Interviewer: The target is diaminobutyrate--2-oxoglutarate aminotransferase from unclassified Porticoccaceae, possibly a single domain of it: MSPKYSGKLDVIVGTFCSEFEYAFKTTLVGGGEEPLYVPSGQSNRYAKIIFKDDYLASALHEIAHWCIAGSDRRAQMDYGYWYNPDGRTAQQQNAFLAAEIKPQALEWMFSVACQEGFIISVDNLMGDKKSGSTNAFATALVEQTTLWCSSTSIPPRGLQFLRALQCHFGIDASLSEHYDLRQLTRVI

The starting minibinder is: MSEEERIKIRQIAYMAVAYVEAQGLGDVTDEEERAVIRVLENREDKSDDSLFKKALKLLEERR

Designer: Every structure and outcome here comes from a computational prediction, with nothing measured in a lab.

Interviewer: What happens with E3D/K8E, in the binder's first helix?

Designer: Predicted binding is weaker. Glu3 only grazes the target's Met77, and Lys8 has no stable partner. The candidate cannot be placed reliably, so contacts don't explain the loss. We keep the starting design as the baseline.

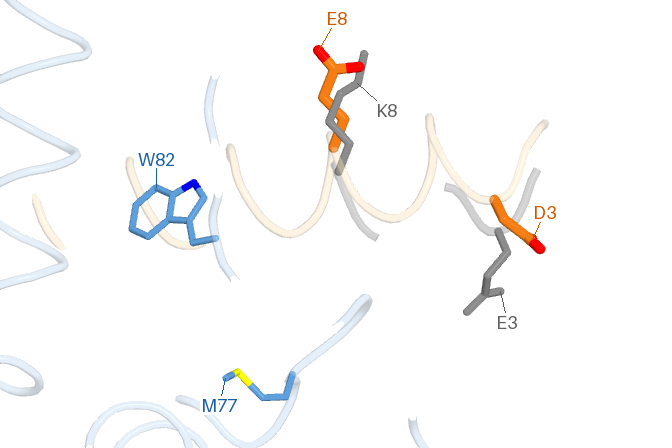
E3D/K8E near the target's Met77 and Trp82, with old side chains gray, new ones orange and target residues blue. Each close-up shows one of several predicted models, with close polar atoms joined by dashes; the description keeps to bonds found in a majority of the models.

Interviewer: And E3Q/R34W?

Designer: Predicted affinity decreases sharply. Arg34, in the second helix, forms a salt bridge with the target's Asp72, which neutral tryptophan cannot do. That may be the cost, but the pose is uncertain and position 3 changes too.

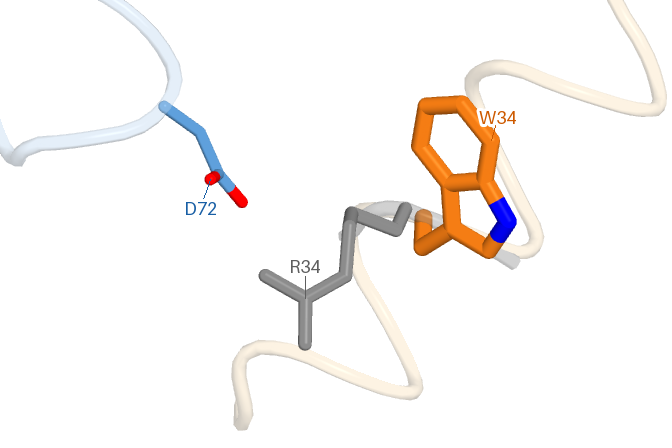
R34W laid onto the earlier design's pose, beside the target's Asp72.

Interviewer: What about D30E, also in the second helix?

Designer: Predicted binding is much stronger, and this becomes the baseline. Asp30 simply sits near the like charge of the target's Asp72. Glu30 does too, but it also nestles against the target's Gly70 and Asp72, hydrogen-bonding to Ser71 and to the backbone of Ser71 and Asp72. The extra methylene probably lets the carboxylate reach the start of that target helix, where backbone amides suit a negative charge.

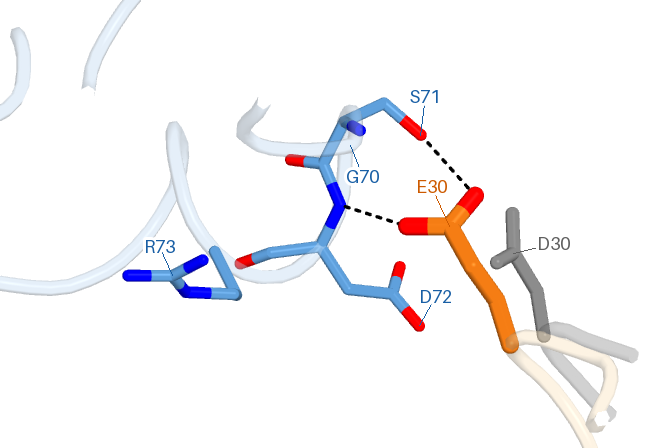
D30E with the target's Gly70, Ser71, Asp72 and Arg73.

Interviewer: How does E3S/Q11D fare?

Designer: The predicted effect is strongly negative. Gln11, in the first helix, hydrogen-bonds to the target's Asp78 and the backbone of Tyr81 and Tyr83. Asp11 trades these for a salt bridge with the target's Arg73 and a bond to Trp82's backbone, while putting negative charge near Asp78. That loop seems to prefer an amide, which can donate as well as accept hydrogen bonds, though Ser3 also loses the faint contact with the target's Met77.

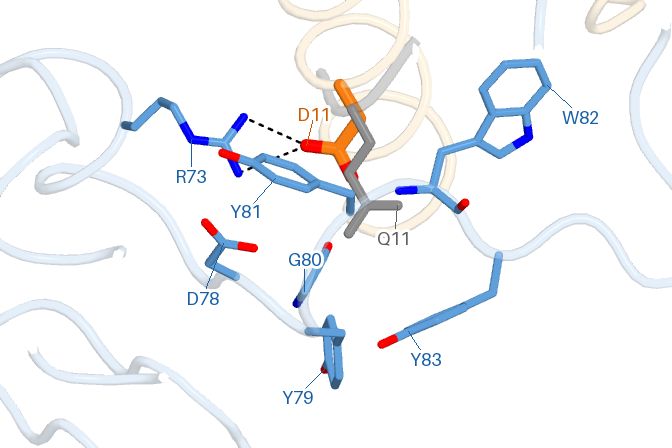
Q11D with the target's Arg73 and the loop from Asp78 to Tyr83.

Interviewer: What does E3F/R10Y do?

Designer: It is predicted to impair binding severely. The binder's Arg10 hydrogen-bonds to the target's Gln76 and the backbone of Met77. A rigid tyrosine may struggle to copy that, but with no trustworthy pose, I can't separate it from the new Phe3.

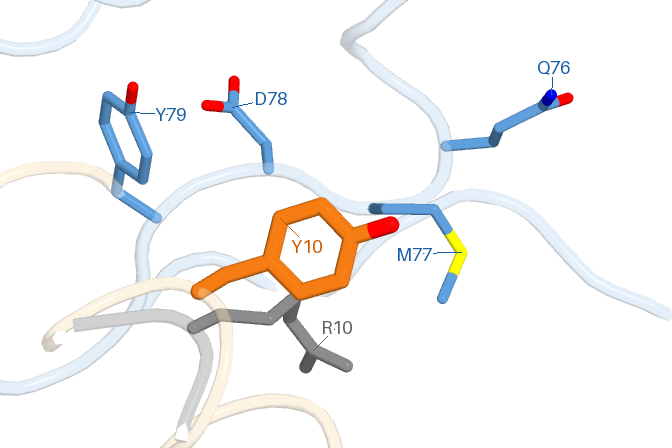
R10Y with the target's Gln76, Met77, Asp78 and Tyr79.

Interviewer: And further along that helix, M15L/Y19G?

Designer: Predicted binding is much weaker. Met15 lies against the target's Trp82, Tyr83, Ala95 and Phe96; leucine exchanges Tyr83 for Tyr81. Tyr19 covers the target's Gln91, Asn94 and Ala95, whereas glycine hardly reaches Ala95 and tends to destabilize helices. Either replacement could be responsible.

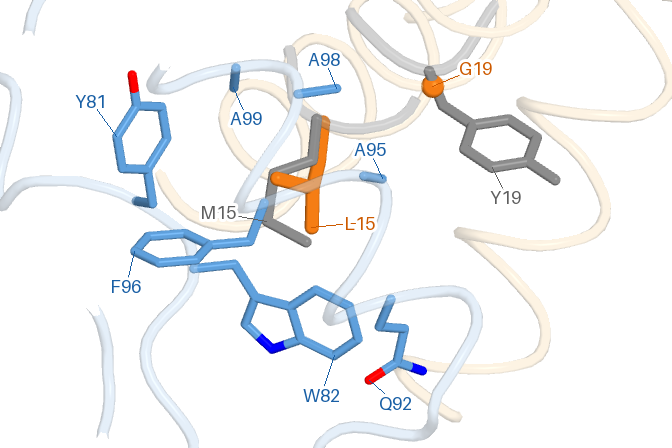
M15L/Y19G with target residues including Tyr81, Trp82, Ala95 and Phe96.

Interviewer: What comes of Y14R/K53Q?

Designer: Predicted affinity increases, and both replacements join the baseline. Arg14 gives up tyrosine's hydrogen bond to the target's Arg73 and its contact with Ala99. It still rests on Arg73 and Trp82, and adds a salt bridge with Asp78 that may offset being beside another arginine. In the third helix, Gln53 hydrogen-bonds to the target's Gln91, where lysine had no steady partner. Either could supply the gain.

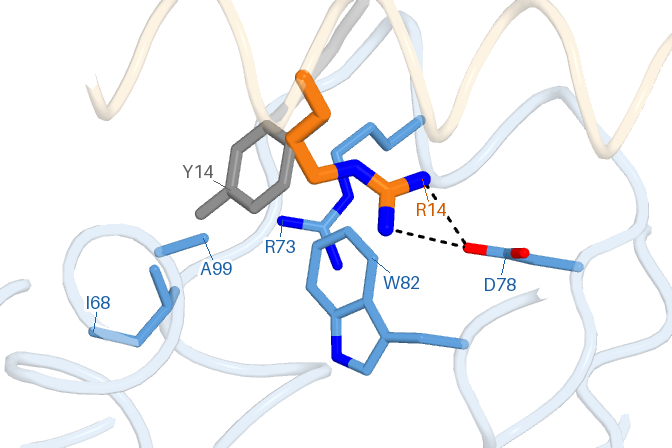
Y14R with target residues including Arg73, Asp78, Trp82 and Ala99.

Interviewer: What about Y19L?

Designer: Predicted binding is essentially unchanged, so Tyr19 stays. Leucine loses the hydrogen bond to the target's Gln91 and the contact with Asn94, but still covers Gln91 and Ala95. Nonpolar bulk appears to be enough here.

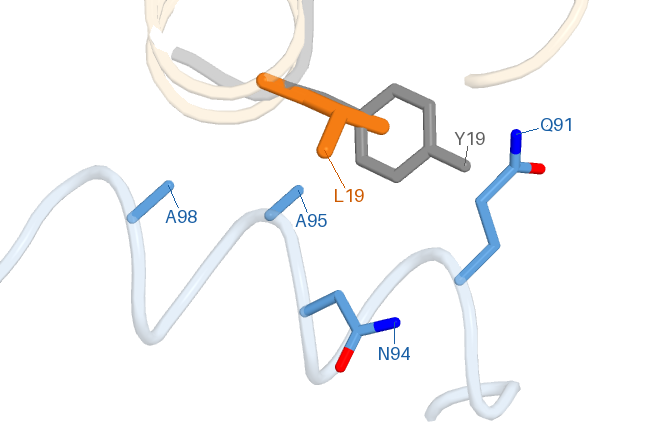
Y19L with the target's Gln91, Asn94, Ala95 and Ala98.

Interviewer: And M15L by itself?

Designer: Predicted affinity decreases steeply. Leucine again touches the target's Tyr81 instead of Tyr83 while keeping Trp82, Ala95 and Phe96. The binder's Ile7, Lys8 and Gln11 also lose contacts with the target's loop. I infer that flexible, unbranched methionine fits among these rings better, and this replacement could account for the earlier M15L/Y19G loss.

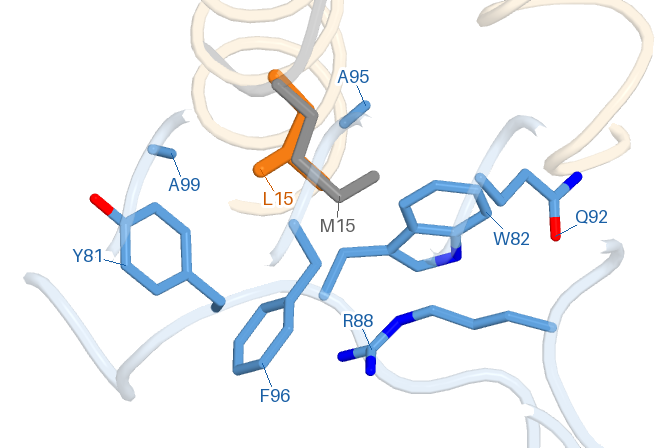
M15L with target residues including Tyr81, Trp82, Ala95 and Phe96.

Interviewer: How does R14E/Y19L turn out?

Designer: The predicted effect is large and negative. Glu14 forms a salt bridge with the target's Arg73, but loses Asp78 and Trp82. Leu19 now touches the target's Asn94 and Ala95. Since Y19L alone makes little difference, Glu14 is the likely cause: pairing with Arg73 apparently cannot make up for the lost contacts.

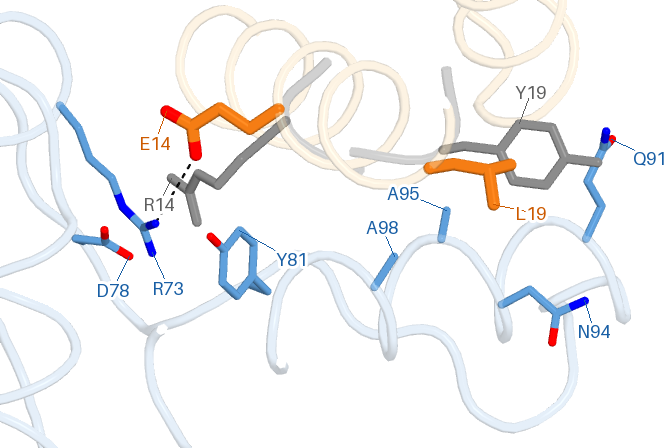
R14E/Y19L with target residues including Arg73, Asp78, Asn94 and Ala95.

Interviewer: What about E3Q/E4K/A22H/D48S?

Designer: Together they are predicted to improve binding, and all enter the baseline. Along the first helix, marginal contacts fill out: Gln3 meets the target's Met77, Lys4 its Tyr79 and Tyr83, and His22 its Ala98. In the third helix, Asp48 touches the target's Tyr83, whereas Ser48 hydrogen-bonds to Asp86. The binder's Lys8 also gains a salt bridge with Asp86. Removing negative charge near that aspartate plausibly helps, but no replacement is isolated.

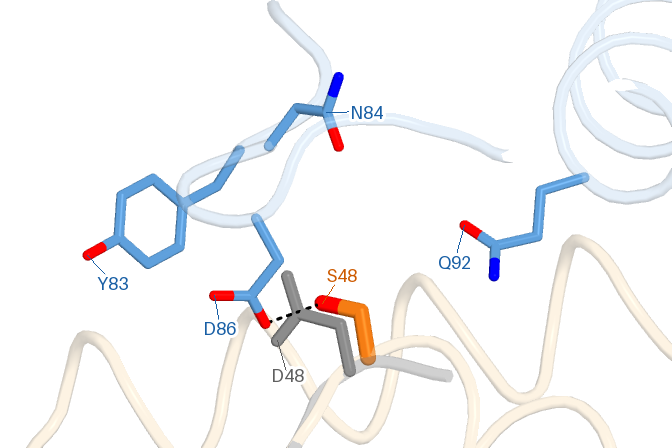
D48S with the target's Tyr83, Asn84, Asp86 and Gln92.

Interviewer: And K8A/Q11R/A18D/F52M?

Designer: Predicted binding is far weaker. Alanine cannot keep Lys8's salt bridge, and arginine may not fit Gln11's loop site. Asp18 brings charge to a position facing the target's Ala98 and Ala99, while Met52 removes a ring lying on its Gln91, Gln92 and Ala95. With no dependable pose, these remain possibilities.

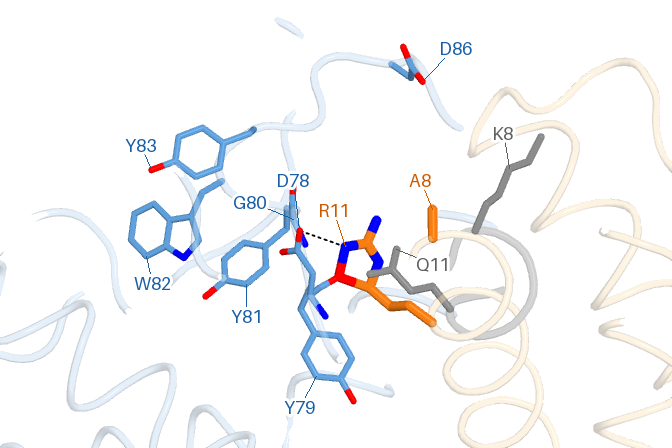
K8A/Q11R with the target's Asp78 to Tyr83 loop and Asp86.

Interviewer: What happens with K8D/Q11H/D49A/F52T?

Designer: Predicted affinity decreases greatly. Asp8 loses lysine's hold on the target's Tyr83, Pro85 and Asp86. His11 keeps the target's Trp82 but none of glutamine's hydrogen bonds. Ala49 drops aspartate's bond to the target's Gln92, and Thr52 touches only Gln92. The binder shifts as well, so blame can't be divided.

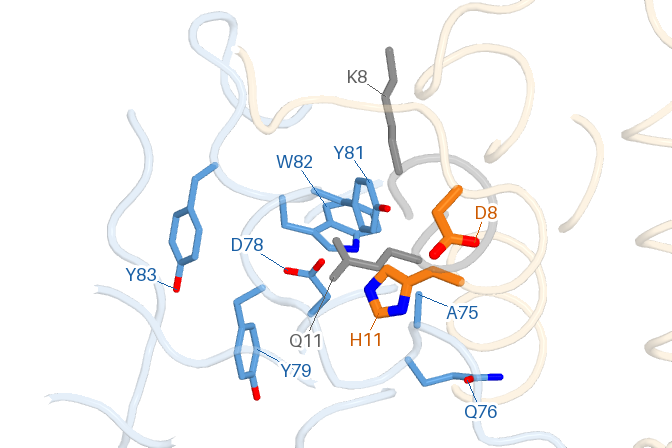
K8D/Q11H with target residues including Asp78, Tyr81, Trp82 and Tyr83.

Interviewer: What does R14H do?

Designer: It is predicted to impair binding. Histidine still lies against the target's Arg73 and Trp82 and hydrogen-bonds to Arg73, but the Asp78 salt bridge disappears, as does the one between the binder's Lys8 and the target's Asp86. As with glutamate, this suggests that reaching Asp78 matters more than complementing Arg73.

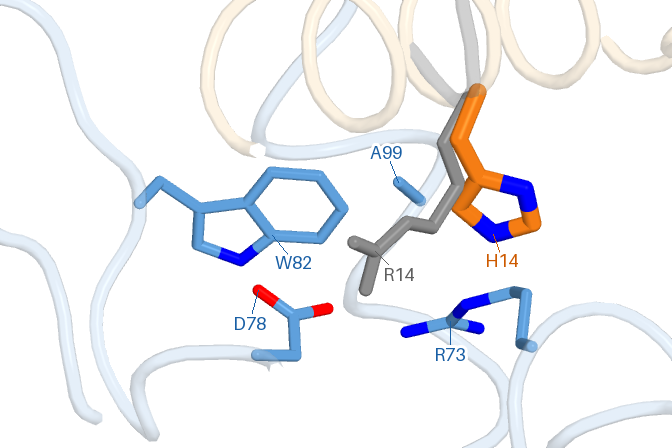
R14H with the target's Arg73, Asp78, Trp82 and Ala99.

Interviewer: And A18F?

Designer: Predicted binding is much weaker. The binder's Ala18 fits closely against the target's Ala98 and Ala99. The candidate has no reliable pose, but a phenyl ring probably lacks room between the helices.

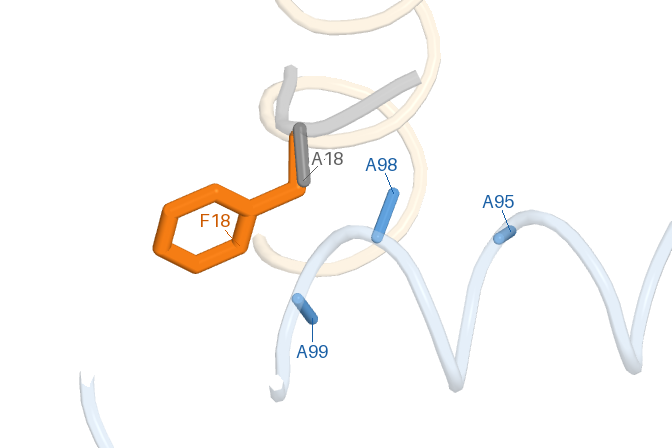
A18F with the target's Ala95, Ala98 and Ala99.

Interviewer: Which design comes out best?

Designer: The one carrying E3Q/E4K/Y14R/A22H/D30E/D48S/K53Q. Its interface is modelled with confidence, and its predicted binding is much stronger than the start's. Its sequence is: MSQKERIKIRQIARMAVAYVEHQGLGDVTEEEERAVIRVLENREDKSSDSLFQKALKLLEERR

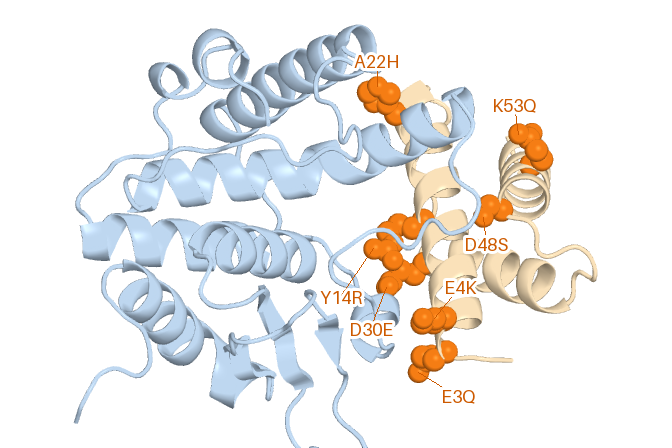
The whole final complex, with the target pale blue, the binder pale orange and side chains that differ from the start as orange spheres.

Interviewer: What does this target want from a binder?

Designer: The predictions favor a first helix with flexible methionine at 15 against the target's Trp82 and Phe96, small alanine at 18, and arginine at 14 reaching the target's Asp78. Binder position 19 accepts tyrosine or leucine. In the second helix, they favor glutamate at 30, long enough to bond with the target's Ser71 and the adjoining backbone.

Evidence from combined replacements also supports the binder's Gln11 and Arg10 as hydrogen-bonding partners for the target's loop, Lys8 and Ser48 for its Asp86, Arg34 for its Asp72, and Asp49, Phe52 and Gln53 along its Gln91 and Gln92.

On the binder, the predictions argue against leucine at 15, bulk at 18, glutamate or histidine at 14 and, less certainly, negative charge at 8 or 11.